The target is an AraC effector-binding domain-containing protein from Rothia, possibly a single domain of it.

Target sequence: MSESEEIARIEHQPALVVAGLRETVDSAAGTSELWKKVVDSIKLAGASPEHAQQIAIVFGANAENKFDFMAGVVVDSRESAEKLSLNAAEVPAGEYAIVDVAGPAPLAAATGMDYLLGTFLPQRGLRAAGPTLEVFGPGNTNAEDYMMQVWIPVRSL

Starting minibinder: MRYIRVLAEELSEELSPEEIEEFIELLYKYSYSKYLGGDEEEARRIRRRLRRRFPRAFRRFLRRFR

Backbone model:
Amino acid sequence: MSESEEIARIEHQPALVVAGLRETVDSAAGTSELWKKVVDSIKLAGASPEHAQQIAIVFGANAENKFDFMAGVVVDSRESAEKLSLNAAEVPAGEYAIVDVAGPAPLAAATGMDYLLGTFLPQRGLRAAGPTLEVFGPGNTNAEDYMMQVWIPVRSL
Amino acid sequence: MRYIRVLAEELSEELSPEEIEEFIELLYKYSYSKYLGGDEEEARRIRRRLRRRFPRAFRRFLRRFR
């Protein structure tokens, strides 16, 4: 597959700090309560959640397919997360496989992850080097034309 | 910019809103179980339910990338 025809890419990304809450959740629908807690904390601190870059981090799944999941927003420092009454997670700088996906967010996220882990990375002799990021775009996450990205840090096999 | 388009329009033609919600939940669990959890027995169980409950939608999902 030529590079000009690929729907995913490898890009270097700077480090990020994500302010959020990390919980074990049992469904995509179950993540709504976690997101509400995060949004409420941001509002209580007097900030505007709709102006922040929203990112979810999926650290893995356990027995019974419960997900170790963080809902959060990009902030400039760990101190900023503390001011929002949220936990900080550091996302390291490095090489990331990135795919853009159109469609309702839970389906888009699952599709992007499946493509990167099941097709894109194996074809290139790469493996995941850390958790999956769900990078949300603006607008209605239920819309058929909703756009988001899935990011996966990579290393050689 | 190139991107993956999920088949939401095709789902709406075949499935009710409630069925679409169930399909999405099962796909989410299937994909994460398959790739992140390593629980192959649970992934196979979810796959069987997807095939039984949503055979056309799931076949289209599997074939998009092969």

All structures and binding changes described here were computed, and none was measured in the lab.

## Variant 1: L11A/I24L

L11A/I24L was predicted to bind more weakly than the starting design, which remained the parent. Binder I24, in helix 2, had rested against target P106 and L107, while L11, in helix 1, grazed L107. The variant could not be placed reliably, leaving its contacts and each substitution's role unknown.

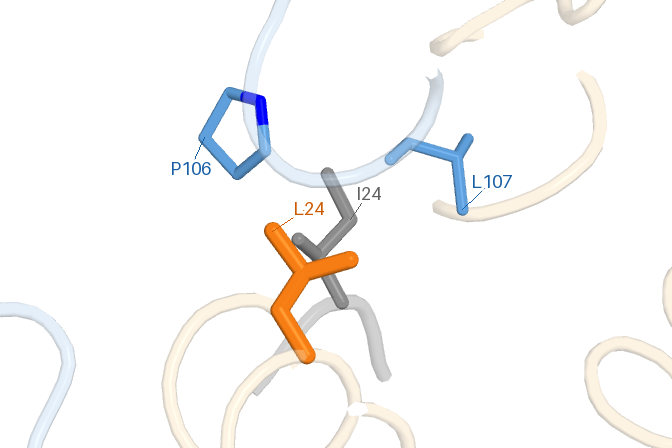
I24L beside target P106 and L107, with the old side chain gray, the new one orange and target residues blue. These views use one predicted model apiece and draw its polar contacts as dashes; only those that persist from model to model count as bonds in the text.

## Variant 2: M1H/A8N

M1H/A8N left predicted affinity about the same and was not kept. At the binder's N-terminus, H1 traded methionine's contact with target D100 for a hydrogen bond to R9. In helix 1, N8 retained alanine's contacts with target P104 and E144 and hydrogen-bonded to the latter. These bonds may only have replaced ones to water.

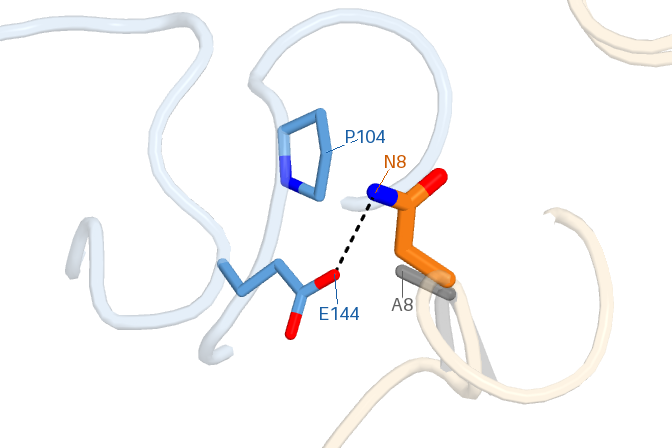
A8N with target P104 and E144.

## Variant 3: Y3F/R5K

Y3F/R5K was expected to bind much like the parent, which stayed. In the binder's N-terminal loop, F3 lay against target D100, A102 and M147 just as tyrosine had, suggesting the hydroxyl was dispensable. R5 had only brushed target A102 and E144, and K5 brushed A102.

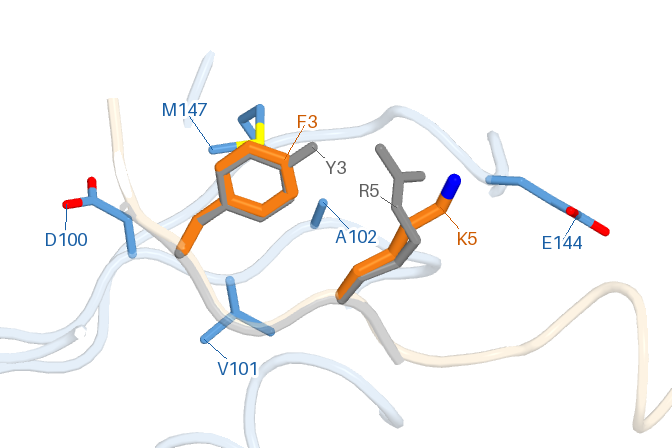
Y3F/R5K near target D100, A102, E144 and M147.

## Variant 4: Y3F/I46L

Predicted affinity was essentially unchanged with Y3F/I46L, and the parent was retained. F3 again preserved the tyrosine's contacts. In binder helix 3, L46 lost isoleucine's marginal contact with target N65, apparently at little cost.

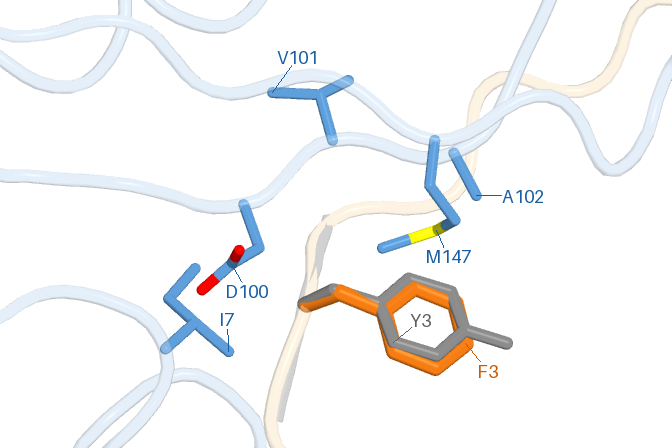
Y3F against target D100, A102 and M147.

## Variant 5: I4L/V6L

I4L/V6L was expected to be a weaker binder and was dropped. Binder I4 had nestled among target I7, V99, V101 and Y115, and V6 against G103, L107 and T111. Together their backbones hydrogen-bonded to target D100 and A102, like an added strand. The variant had no dependable binding mode. Leucine lacks the β-branching that favors extended backbones, which may have mattered at either position.

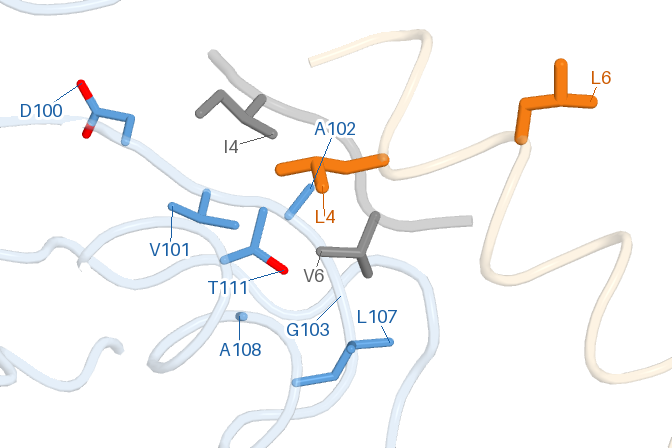
I4L/V6L laid onto the parent's pose, near target V101, A102, L107 and T111.

## Variant 6: I4H/E25S

Predicted affinity decreased with I4H/E25S, so the parent stood. Binder E25, in helix 2, had touched target S27 and hydrogen-bonded to the A28 backbone, which serine may be too short to reach. Polar histidine might also suit I4's hydrophobic surroundings poorly. The modelled placement was too uncertain to test either explanation.

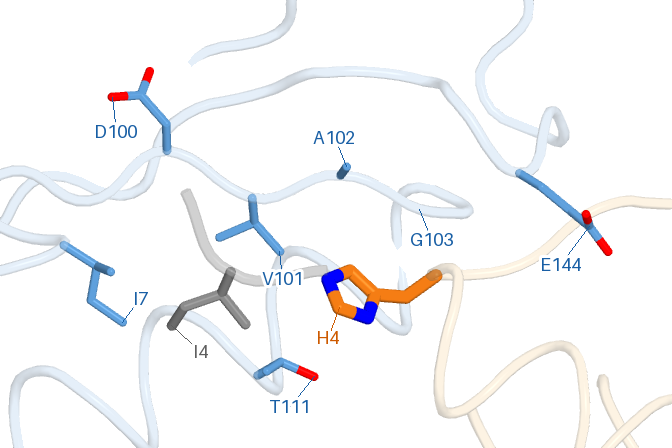
I4H laid onto the parent's pose, near target I7, D100, V101 and A102.

## Variant 7: S12R

S12R was predicted to bind more tightly and became the parent. Serine, in binder helix 1, had made no lasting target contact. The long, positively charged arginine formed a salt bridge with target E144, the likely source of the gain.

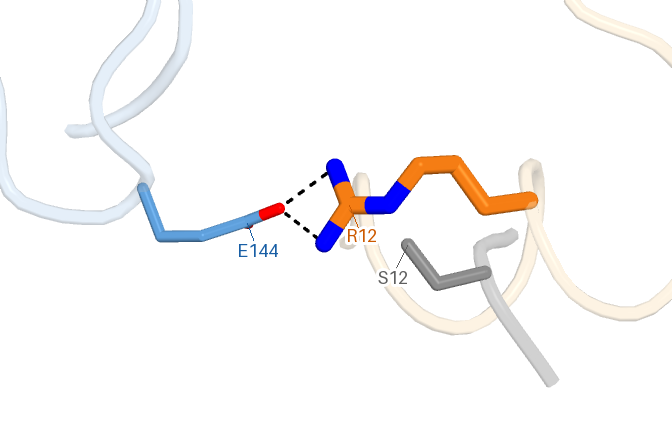
S12R with target E144.

## Variant 8: M1A

M1A made no appreciable difference to predicted affinity and was set aside. In the current parent, M1 leaned on target R9, whereas alanine made no persistent contact. The terminal side chain therefore seemed to contribute little.

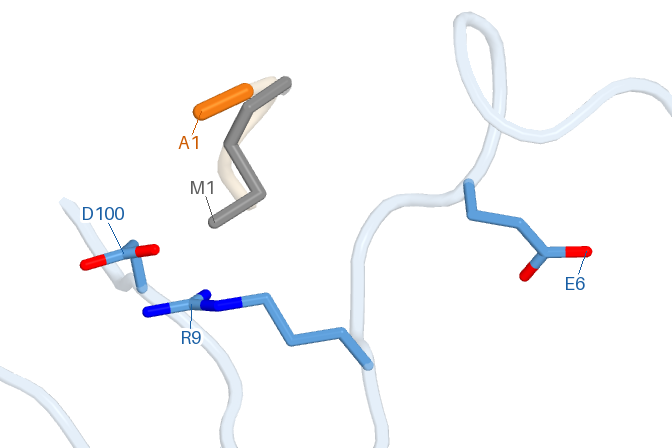
M1A near target E6, R9 and D100.

## Variant 9: I24V/S31A

I24V/S31A was predicted to bind more weakly and was discarded. Binder V24 still met target P106 and L107. Further along helix 2, S31 had lightly touched target A110, M113 and D114, while A31 grazed only M113. These small contact changes did not clearly explain the decrease.

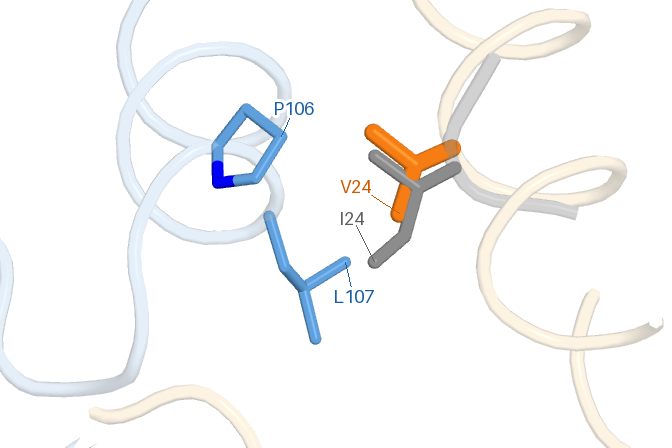
I24V against target P106 and L107.

## Variant 10: L11A

L11A alone lowered predicted affinity and was not adopted. Alanine gave up leucine's slight contact with target L107. Elsewhere, binder A8 lost target P104 and Y28 lost A110, while L7 gained L107 and E25 shifted toward A28 and A29. L11 may thus have helped position the binder's helices, which could also bear on variant 1.

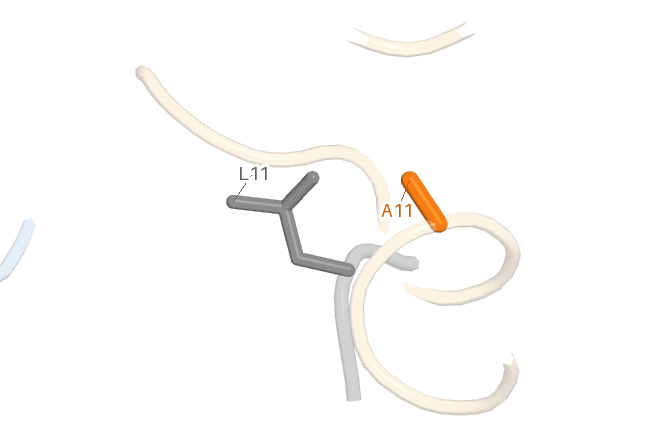
L11A with the parent laid onto the new pose and no target residue close enough to draw.

## Variant 11: Y28F/K29T

Y28F/K29T was expected to be a weaker binder, leaving the parent in place. In binder helix 2, Y28 had hydrogen-bonded to target E134 and contacted F67 and A110. Lacking the hydroxyl, F28 kept F67 but otherwise lay against target S27, A28 and T31. The shorter T29 lost lysine's hydrogen bond to the target D26 backbone and most of its contact with N65 and F67. Either loss could have outweighed new bonds made by binder E25 and S33.

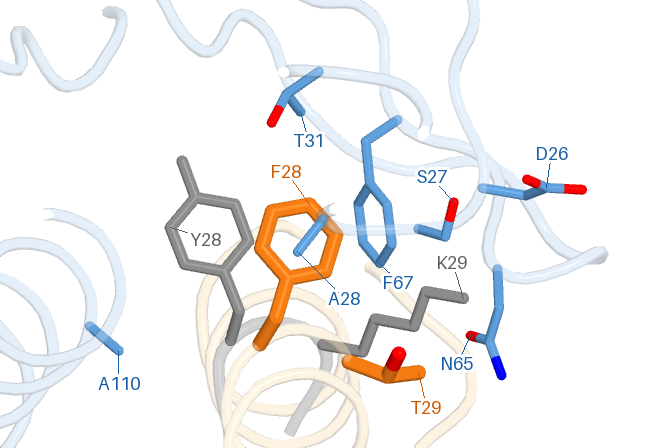
Y28F/K29T among target D26, S27, A28, N65 and F67.

## Variant 12: A8G/I24S

Predicted affinity increased greatly with A8G/I24S, which became the parent. Binder G8 lost alanine's contact with target P104. S24 stayed against target P106 and L107 and added a hydrogen bond to the L107 backbone, which an aliphatic side chain cannot make. Binder L7 gained contact with P104 and L107, and F23 with L107, though Y32 lost target V58. The smaller residues may have allowed a closer fit, but neither was tested alone.

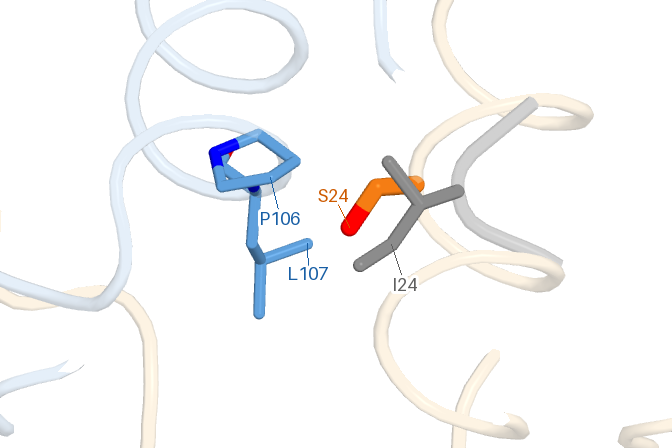
I24S with target P106 and L107.

## Variant 13: V6A

V6A was predicted to bind more weakly and was not carried forward. Alanine kept the backbone hydrogen bond to target A102 and the contact with L107, but no longer pressed against G103, A108 or T111. Binder L7's contacts and S24's hydrogen bond also disappeared, despite some gains elsewhere. Valine's bulk probably helped seat this region.

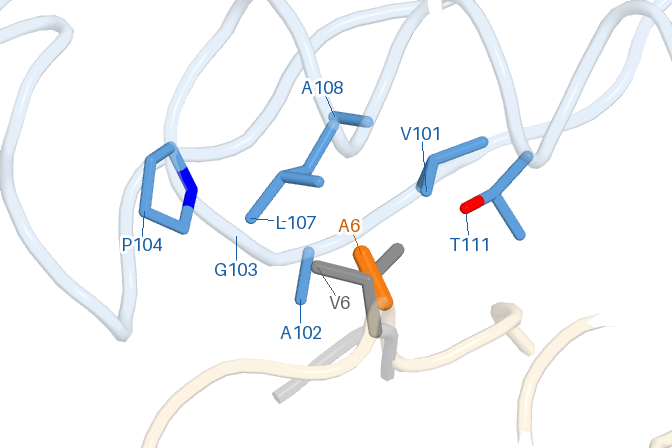
V6A near target A102, G103, L107, A108 and T111.

## Variant 14: L27I/Y35F

Predicted affinity fell sharply with L27I/Y35F, and the parent was kept. In binder helix 2, I27 firmed up leucine's faint contact with target L107, and F35 added target M113 and D114 to tyrosine's L117 and G118. However, binder S24 lost target P106 and its bond to L107, and Y28 moved from M113 to P106. The helix may have shifted unfavorably, through either substitution.

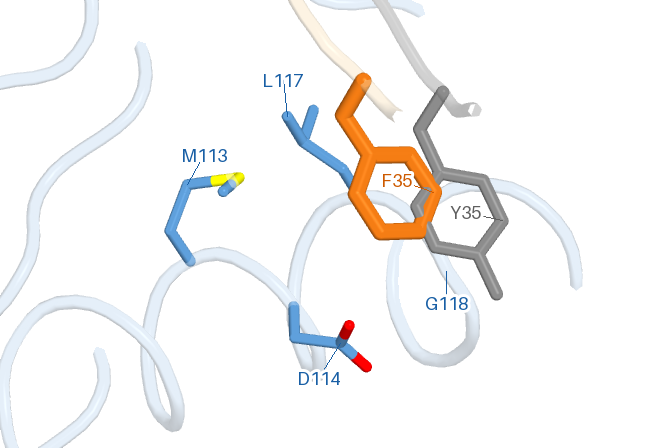
Y35F beside target M113, D114, L117 and G118.

## Variant 15: R2K

R2K was expected to bind about as well as the parent and was not retained. Binder R2 had skimmed the target's acidic N-terminal stretch and D100, while K2 settled against target S4, E5 and E6. With the charge preserved, either side chain seemed adequate.

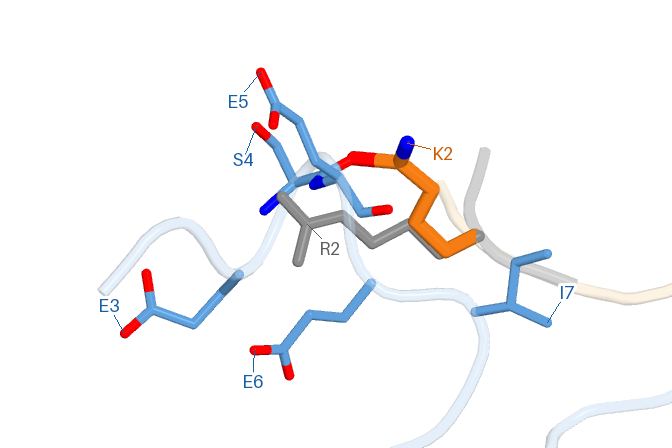
R2K beside target S4, E5 and E6.

## Variant 16: Y3F/G37R

Y3F/G37R was expected to be a stronger binder and was adopted. F3 kept the tyrosine's contacts. In binder helix 2, G37 had made no steady contact, but R37 reached target A61 and A63 and hydrogen-bonded to the N62 backbone. Binder S33 gained a bond to target N65, and Y32 regained V58 while losing a bond to A61. Since earlier Y3F variants were neutral, G37R was the likelier cause, though it was never isolated.

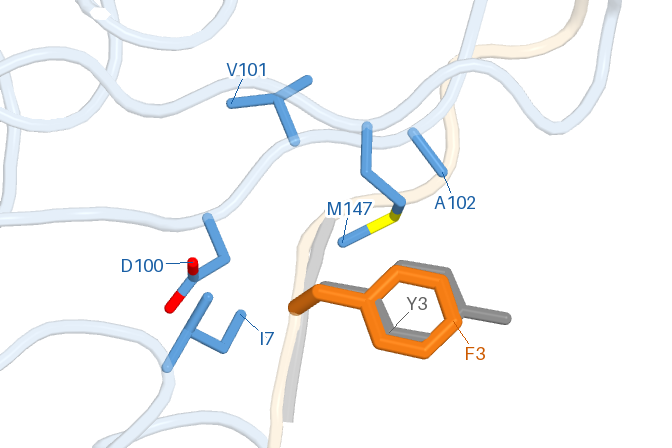
Y3F with target D100, A102 and M147.

## The resulting design

The best design carried Y3F/A8G/S12R/I24S/G37R. It was predicted to bind far more tightly than the start, with a confidently modelled interface.

Final sequence: MRFIRVLGEELREELSPEEIEEFSELLYKYSYSKYLRGDEEEARRIRRRLRRRFPRAFRRFLRRFR

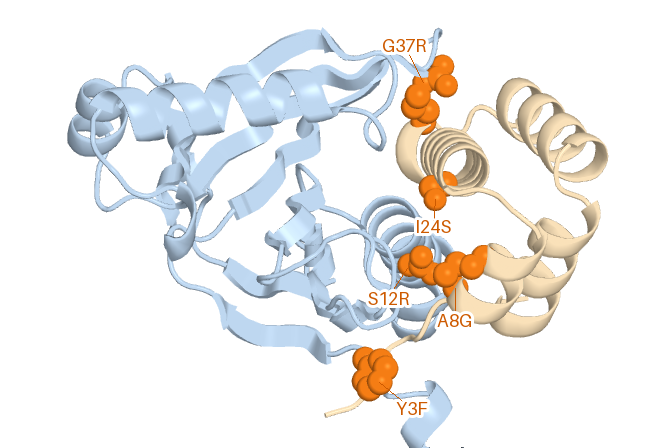
The final complex, with the target pale blue, the binder pale orange and side chains that differ from the start as orange spheres.

## What the target wants

The predictions favored an extended binder segment paired with the backbone of target D100 and A102, with β-branched hydrophobic residues at binder positions 4 and 6 and either aromatic tried at 3. Positions 1, 2 and 5 tolerated changes.

In binder helix 2, they favored serine at 24, alongside G8, against target P106 and L107. Y28 and K29 supplied hydrogen bonds to target E134 and D26, and Y35 covered L117 and G118. Binder Y32, against target V58, F67 and M113, and F61 and F65, near T111, added aromatic contacts but were never varied. Arginine was favored at the periphery, at 37 and at 12, although the latter's salt bridge was not among the final model's contacts.

The predictions argued against shrinking binder V6 or L11, and against the pairs I4L/V6L, I4H/E25S, I24V/S31A, Y28F/K29T and especially L27I/Y35F. Even conservative substitutions could be costly in the N-terminal segment and helix 2, and extra local contacts did not guarantee higher predicted affinity.